The target was a protein kinase domain-containing protein.

Target sequence: MAEEYDEGNWRQISVKFRFHGNTVLAAGDWSDREHPNVLRLTIIRSSFDQAIISILLALPYTFQNFARALFPGYFLPSRIVLKKMKPEWDEEFDNEVRMYDRLRSVQGHLIPICYGLAWCDGKRALLLSEVNGVLPFEQPLDSPLDADEFCRRLRAAYGELGSFGLMYGDPKLDNYLLVDDRIVIVDLESAEEAEEEGAIERVVESNVEFARDRYRSYLKNRYELM

Starting nanobody sequence: QVQLVESGGGLVQAGGSLRLSCAASGFISGSNRMGWYRQAPGKQRELVAAILGTGRIKYADFVEGRFTISRGNAKNTVYLQMNSLSVEDTAVYYCATWYYNSDGDPIVYWGQGTQVTVSS

Predicted structure:
């Protein structure tokens, strides 16, 4: 008899959130233990809602643009990430909102797509795309990227950020998703403007070396739990 | 907090089989890895088998096809079917679940262990 490996019911939750004046229902779970404010959700849509969406998507492009402005909730993808503001972290949340706006041209590439602001459980939240990638330490144990390739990809991602005059202040391994041959940065709370041209290069090299050390430690010890 | 309880250990003759079970209580993320480690007297604890959050399975080389790791329907239970046991398999078998924190360090929860003794 085959064994089952599926997602199971680790912990399912129902969530309601407000988005542009409308209530949206969703179900899903927490992203992980380290980020309890981040939820990975499937939007719940009735047969009526699905019929409306089908009609809206059949409209000519110009009419769809008007429909997006009037009924943005119908145009959300079925899978989303809801990132709630942490209590008393208003400045960090405001900074992340500002960074998504400033980095709009690279949404869906360097960073997730931001669909906008929402309200959930009396807290502000960001609605973000679910990025189809893996954390560095979620790679297959027998075939992870070597450290040089990991750092090459990370340096490229930081280079793109630097082209906007931005540098990254918190180089934790769980801020990077491996997507095909590149890295997507998923936490912009610590992104900041560089005041001097040389600052970006120095911070990038420092961050890459820090990430290299942490990644090498993971590679060395990934089976021994040391 | 997460607690792990092993069962299924005991005394078995060489060539015999045992099935170890591990039940977890508390929150376990779908990305958690789960597995079995063993420690023989005077030796370091060593990996026996692991299931990753993605469902991929890794066996230690010494398993040589004799053991099978599996997860139950809920992700809070893991099993180790051990066949063709030999005296060298005598050890305390520990269940573990772990994930990696933001810095890449493992955060590990261990069970109390279950003794497996293989007699000739």
């Amino acid at each position: 008899m085959a064994e089952e490996y599926d997602e199971g019911n680790w912990r399912q939750i129902s969530v309601k959130f407000r988005f542009h004046g409308n209530t949206v229902l969703a179900a899903g779970d927490w992203s992980d233990r380290e980020h309890p404010n981040v939820l990975r959700l499937t939007i719940i849509r009735s047969s009526f809602d699905q019929a409306i969406i089908s009609i809206l998507l059949a409209l000519p492009y110009t009419f769809q643009n008007f429909a997006r402005a009037l009924f943005p909730g119908y145009f959300l993808p079925s899978r989303i990430v809801l990132k709630k503001m942490k209590p008393e972290w208003d400045e960090e949340f405001d900074n992340e909102v500002r960074m998504y706006d400033r980095l709009r041209s690279v949404q869906g590439h360097l960073i997730p797509i931001c669909y906008g602001l929402a309200w959930c459980d009396g807290k502000r939240a960001l609605l973000l795309s679910e990025v189809n990638g893996v954390l560095p330490f979620e790679q297959p144990l027998d075939s992870p990227l070597d450290a040089d390739e990991f750092c090459r990809r990370l340096r490229a991602a930081y280079g793109e950020l630097g082209s906007f005059g931005l540098m990254y202040g918190d180089p934790k391994l769980d801020n990077y998703l491996l997507v095909d041959d590149r890295i997507v940065i998923v936490d912009l709370e610590s992104a900041e403007e560089a005041e001097e041209e040389g600052a970006i290069e120095r911070v990038v090299e420092s961050n890459v070396e820090f990430a290299r050390d942490r990644y090498r430690s993971y590679l060395k010890n990934r089976y021994e739990l040391m | 907090q997460v607690q792990l309880v092993e069962s299924g250990g005991g005394l078995v003759q060489a060539g015999g089989s045992l099935r170890l079970s591990c039940a977890a209580s508390g929150f376990i993320s779908g990305s958690n890895r789960m597995g079995w480690y063993r420690q023989a007297p005077g030796k370091q604890r060593e990996l026996v088998a692991a299931i990753l959050g993605t469902g991929r399975i890794k066996y230690a080389d010494f398993v040589e096809g004799r053991f099978t790791i599996s997860r139950g329907n809920a992700k809070n239970t893991v099993y180790l079917q051990m066949n063709s046991l030999s005296v060298e398999d005598t050890a305390v078998y520990y269940c573990a679940t772990w994930y990696y924190n933001s810095d890449g360090d493992p955060i590990v929860y261990w069970g109390q262990g279950t003794q497996v003794t293989v007699s000739s």

The structures and binding effects described here, however plausible, are computed predictions rather than measurements.

The first design combined G55M/S102Y (numbered sequentially along the chain, not by an antibody scheme). G55 in CDR2 had no steady contact, while S102 in CDR3 rested against the target's K172 and hydrogen-bonded to its D174 and L173 backbone. With this pair, the nanobody ended up with worse predicted binding, so the starting sequence remained the template, the best design so far. No reliable bound arrangement emerged. Tyrosine may have been too large for serine's polar niche, but neither substitution was tested alone.

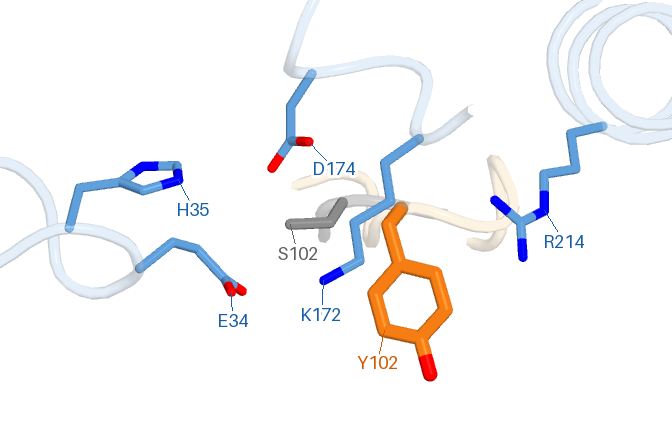
S102Y is shown with the old side chain in gray, the new one in orange, and target residues including K172, D174 and R214 in blue. Only one of the repeated predictions is pictured each time, with dashes for its possible hydrogen bonds; the text counts only contacts that most of the models share.

Next came F27I/G30A in CDR1. F27 lay against the target's R33 and hydrogen-bonded to it through the backbone, whereas G30 had no consistent partner. The predicted change in binding was a decrease, and the template stayed. This design could not be confidently placed on the target either. Losing an aromatic ring beside arginine could have mattered, though its effect could not be separated from that of G30A.

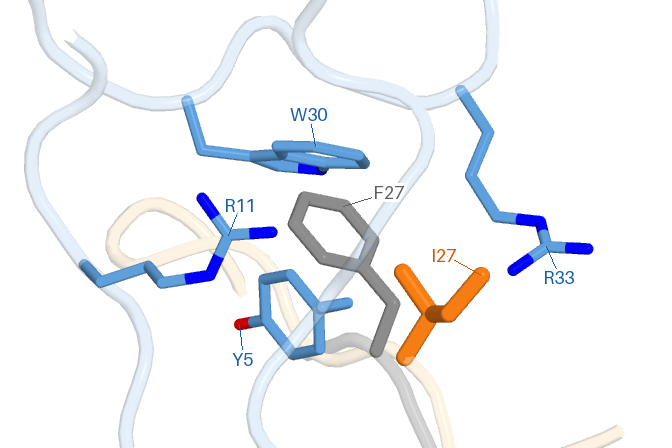
F27I is shown with target residues Y5, R11, W30 and R33.

R56S changed a CDR2 arginine that leaned on the target's P140 and formed a salt bridge with its D142. When this was tried, modelled binding rose sharply, and the design became the template. S56 hydrogen-bonded to the backbone of target L141. Meanwhile, the binder's R33 settled against target Y218 and lost its bond to the backbone of target Q139. A small polar residue probably fitted this loop better than a long charged one, even at the cost of a salt bridge.

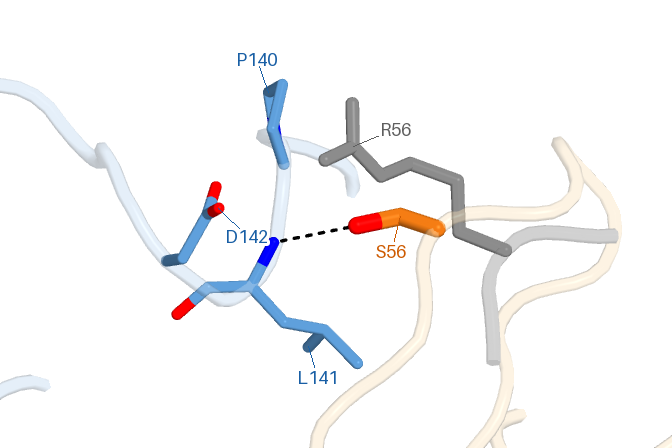
R56S is shown with target residues P140, L141 and D142.

S31Y replaced a CDR1 serine that touched the target's E138. After the substitution, predicted affinity was about level with the template's, and serine was kept. The tyrosine still met E138 and added a hydrogen bond to target R40. That bond may have done little more than replace bonds to water.

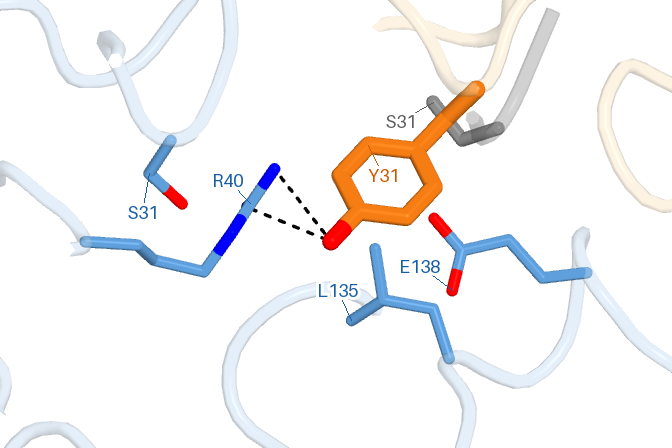
The binder's S31Y is shown with target residues R40, L135 and E138.

G30R put a long, charged side chain on a CDR1 position that had only grazed the target's E138. The outcome was a predicted gain in binding, and G30R joined the template. The arginine lay against target W10 and formed a salt bridge with target D29, although it also approached the target's positively charged R40. Elsewhere, the binder's K75 gained contact with W10, and its R33 no longer packed against target Y218. Reaching an aromatic ring and an acidic group plausibly outweighed the repulsion.

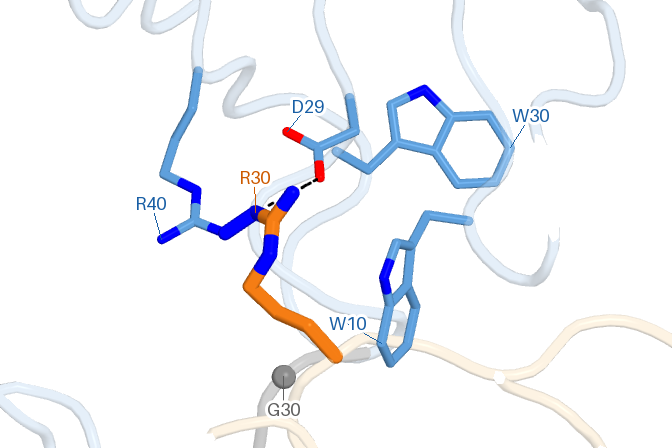
G30R is shown with target residues W10, D29, W30 and R40.

P106A altered a CDR3 proline that sat against the target's L225. With this substitution made, computed binding went down, so the template kept proline. Alanine touched target N221 instead, and two CDR3 interactions disappeared: the hydrogen bond from S102 to target D174 and the salt bridge from D103 to target K172. The smaller residue probably gave up hydrophobic contact that helped seat the loop.

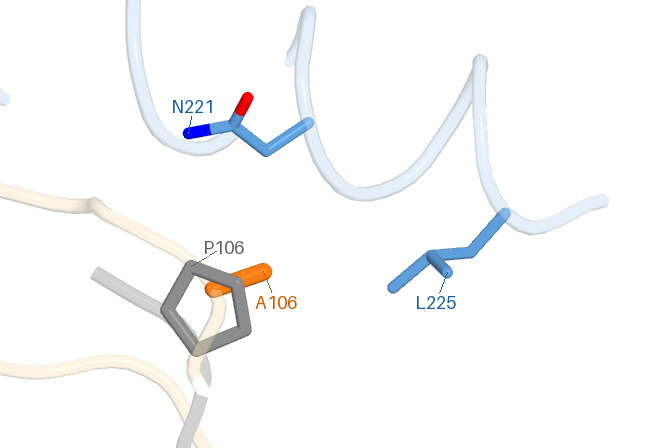
P106A is shown with target residues N221 and L225.

A50W enlarged a CDR2 alanine that just brushed the target's L141 and Y223. This nanobody ended up with far worse predicted binding and was set aside. With no dependable bound structure, there were no new contacts to inspect, but tryptophan may simply have needed more room than the site offered.

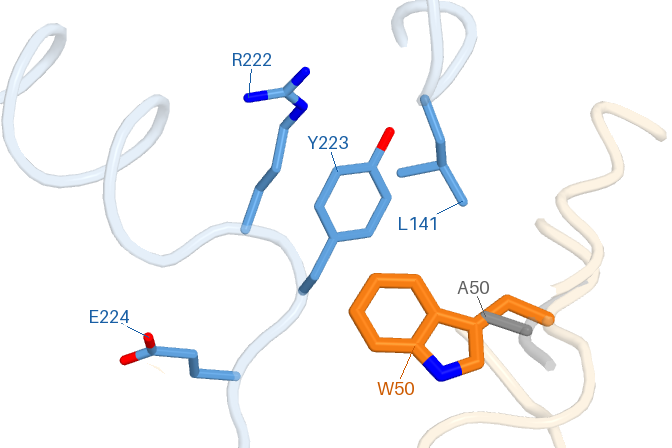
A50W is shown with target residues L141, R222, Y223 and E224.

N32S/R33T changed two CDR1 neighbors. N32 had no lasting contact, while the binder's R33 touched target L141 and hydrogen-bonded to the target's Y218 and F137 backbone. The computed change in binding was an increase, and both substitutions entered the template. Neither new residue engaged the target steadily, but the binder's W98 gained contact with target Y223. The contacts did not readily explain the gain. Removing a bulky arginine may have let nearby residues settle, though neither substitution could be credited alone.

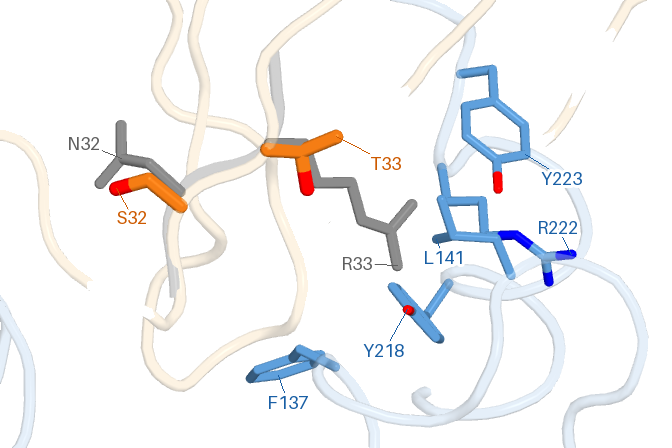
N32S/R33T is shown with target residues F137, L141, Y218, R222 and Y223.

S56I returned to the CDR2 serine that hydrogen-bonded to the backbone of target L141. When it was tried, modelled binding dropped steeply, and serine stayed. Isoleucine found no steady partner, and the nanobody shifted. Its framework residues Y37 and L47 left target Y223 for target L225 and M226, respectively, and its F27 lost contact with target W30. Taken with the arginine result, this suggested that position 56 suited a small polar side chain better than a bulkier one, whether charged or hydrophobic.

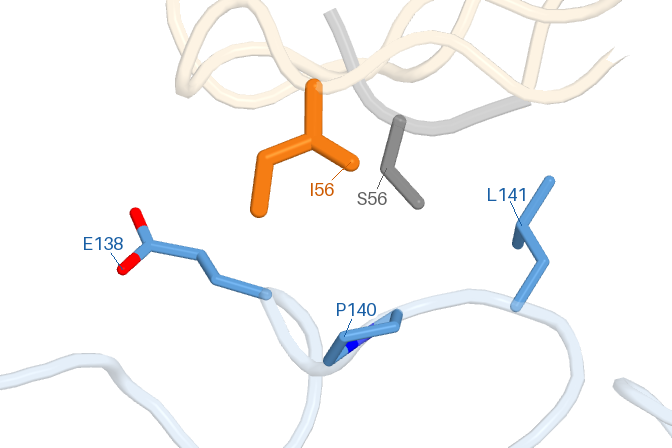
S56I is shown with target residues E138, P140 and L141.

K58A shortened a CDR2 lysine that lay across the target's L141 and Y223. Afterward, the binder showed roughly the same predicted affinity, and the template was unchanged. Alanine retained only the L141 contact, suggesting that lysine had drawn little net benefit from touching Y223.

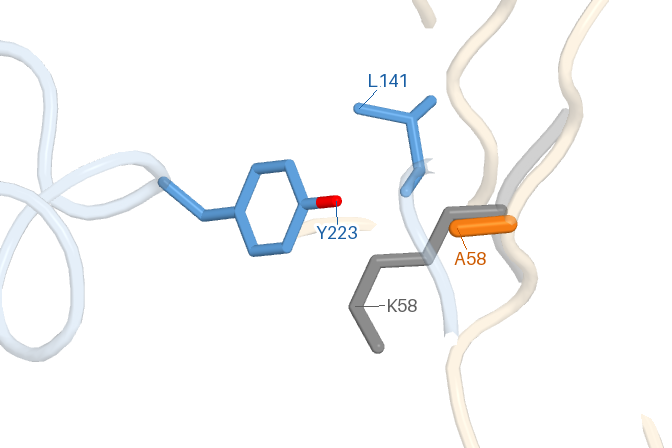
K58A is shown with target residues L141 and Y223.

K58W replaced the same lysine, still resting on target L141 and Y223, with an aromatic side chain. The outcome was a gain in computed binding, making this design the template. Tryptophan touched both residues and also target D142. The nanobody shifted, bringing its T54 against target E138 and its R30 into a salt bridge with target D29, near the like-charged R79. Its I28 and K75 left target W10, and S56 lost its hydrogen bond to L141, so that bond was apparently dispensable here. The broad ring probably covered this largely hydrophobic patch better than lysine or alanine could.

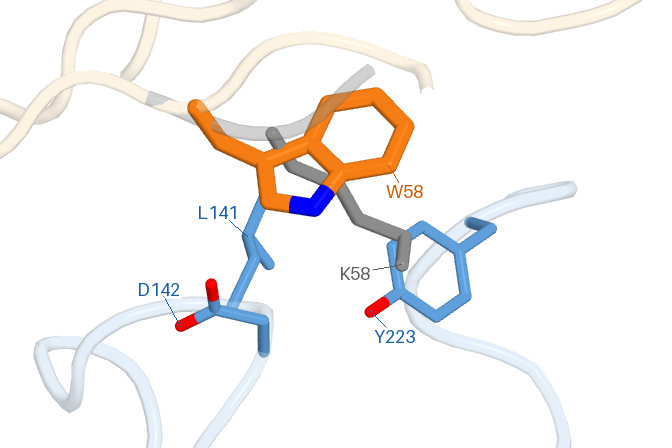
K58W is shown with target residues L141, D142 and Y223.

P106L revisited the CDR3 proline beside the target's L225. With leucine there, predicted binding stayed about where it was, and proline was retained. Leucine reached both N221 and L225 on the target. The binder's R30 traded target D29 and R79 for D32, L135 and E138, while its Y37 lost a hydrogen bond to the target's Y223 backbone. Since leucine was tolerated and alanine was not, reaching L225 seemed more important than proline's rigidity.

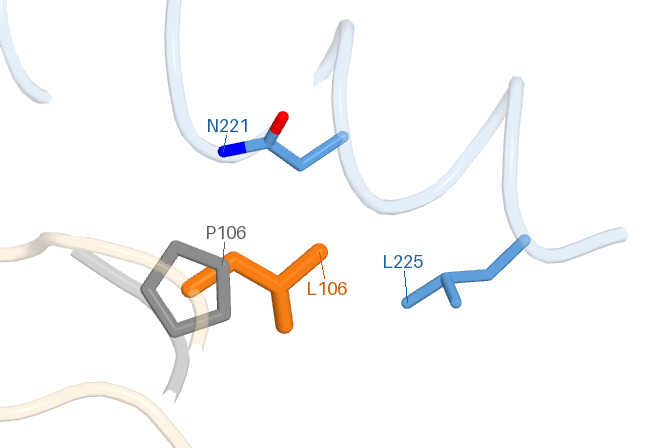
P106L is shown with target residues N221 and L225.

D103E lengthened a CDR3 aspartate that formed a salt bridge with target K172 and a backbone hydrogen bond to target R214. After this substitution, expected affinity was on a par with the template's, so it was not carried forward. Glutamate kept the backbone bond but lost the salt bridge. Elsewhere, the binder's I28 gained a backbone hydrogen bond with target G8, and its N76 met target N9. Either these contacts compensated or the salt bridge had contributed little.

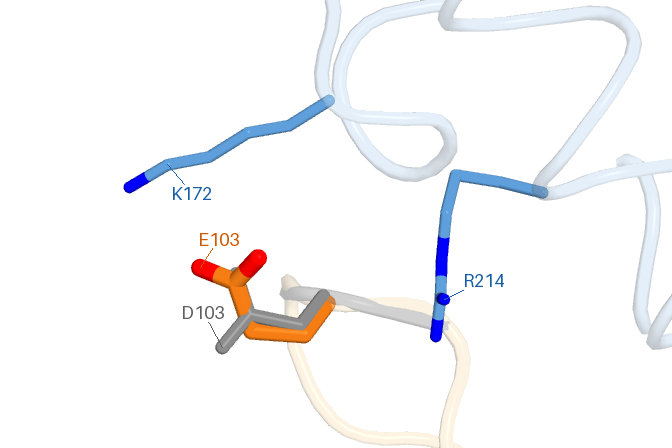
D103E is shown with target residues K172 and R214.

I28P changed a CDR1 isoleucine that made only glancing contact with the target's E7 and R33. The outcome was no real change in predicted binding, and the template stood. Proline merely skimmed the target's S31 and R33. The binder's R30 moved from target D29 and R79 onto R40, its F27 stopped packing against target R33, and its N101 met target E34. This stretch of CDR1 appeared able to rearrange at little cost.

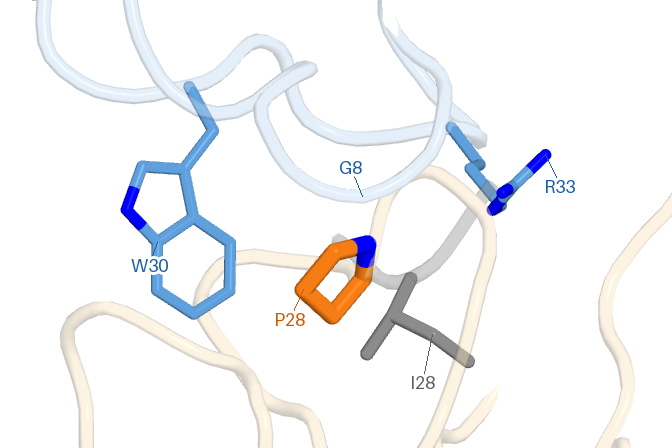
I28P is shown with target residues G8, W30 and R33.

The best design overall was the template established by K58W, carrying G30R/N32S/R33T/R56S/K58W. It was predicted to bind far better than the starting nanobody, and its interface was modelled with confidence.

Final sequence: QVQLVESGGGLVQAGGSLRLSCAASGFISRSSTMGWYRQAPGKQRELVAAILGTGSIWYADFVEGRFTISRGNAKNTVYLQMNSLSVEDTAVYYCATWYYNSDGDPIVYWGQGTQVTVSS

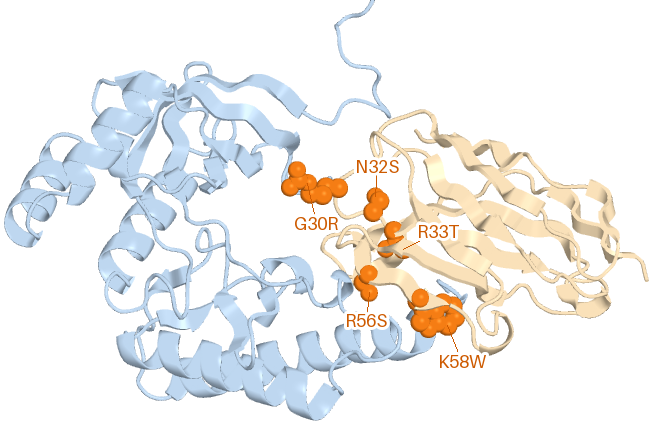
The whole final complex is shown with the target in pale blue, the binder in pale orange, and the side chains that differ from the start as orange spheres.

Against this target, the predictions favored a CDR2 with carefully placed bulk around the target's L141: a small polar serine at 56, a broad aromatic at 58 that also reached target Y223, and alanine rather than tryptophan at 50. In CDR1, they favored arginine at 30 near target D29, although that salt bridge came and went among comparable designs. They also favored serine and threonine at 32 and 33, tested only as a pair.

Much of the remaining modelled interface lay in CDR3. The binder's W98, P106 and V108, together with framework Y37, surrounded target L225, and position 106 appeared to need enough hydrophobic bulk to reach it. The binder's aromatic Y100 covered target F137 and Y218, while its F27 and Y99 met target R33. Its polar S102 and acidic D103 and D105 faced the target's charged K172, D174 and R214.

The predictions argued against arginine or isoleucine at 56, tryptophan at 50, alanine at 106, and the pairs G55M/S102Y and F27I/G30A. The substitutions tried at 28, 31 and 103 made little difference. Overall, they favored side chains sized to their sites over simply adding hydrogen bonds or salt bridges.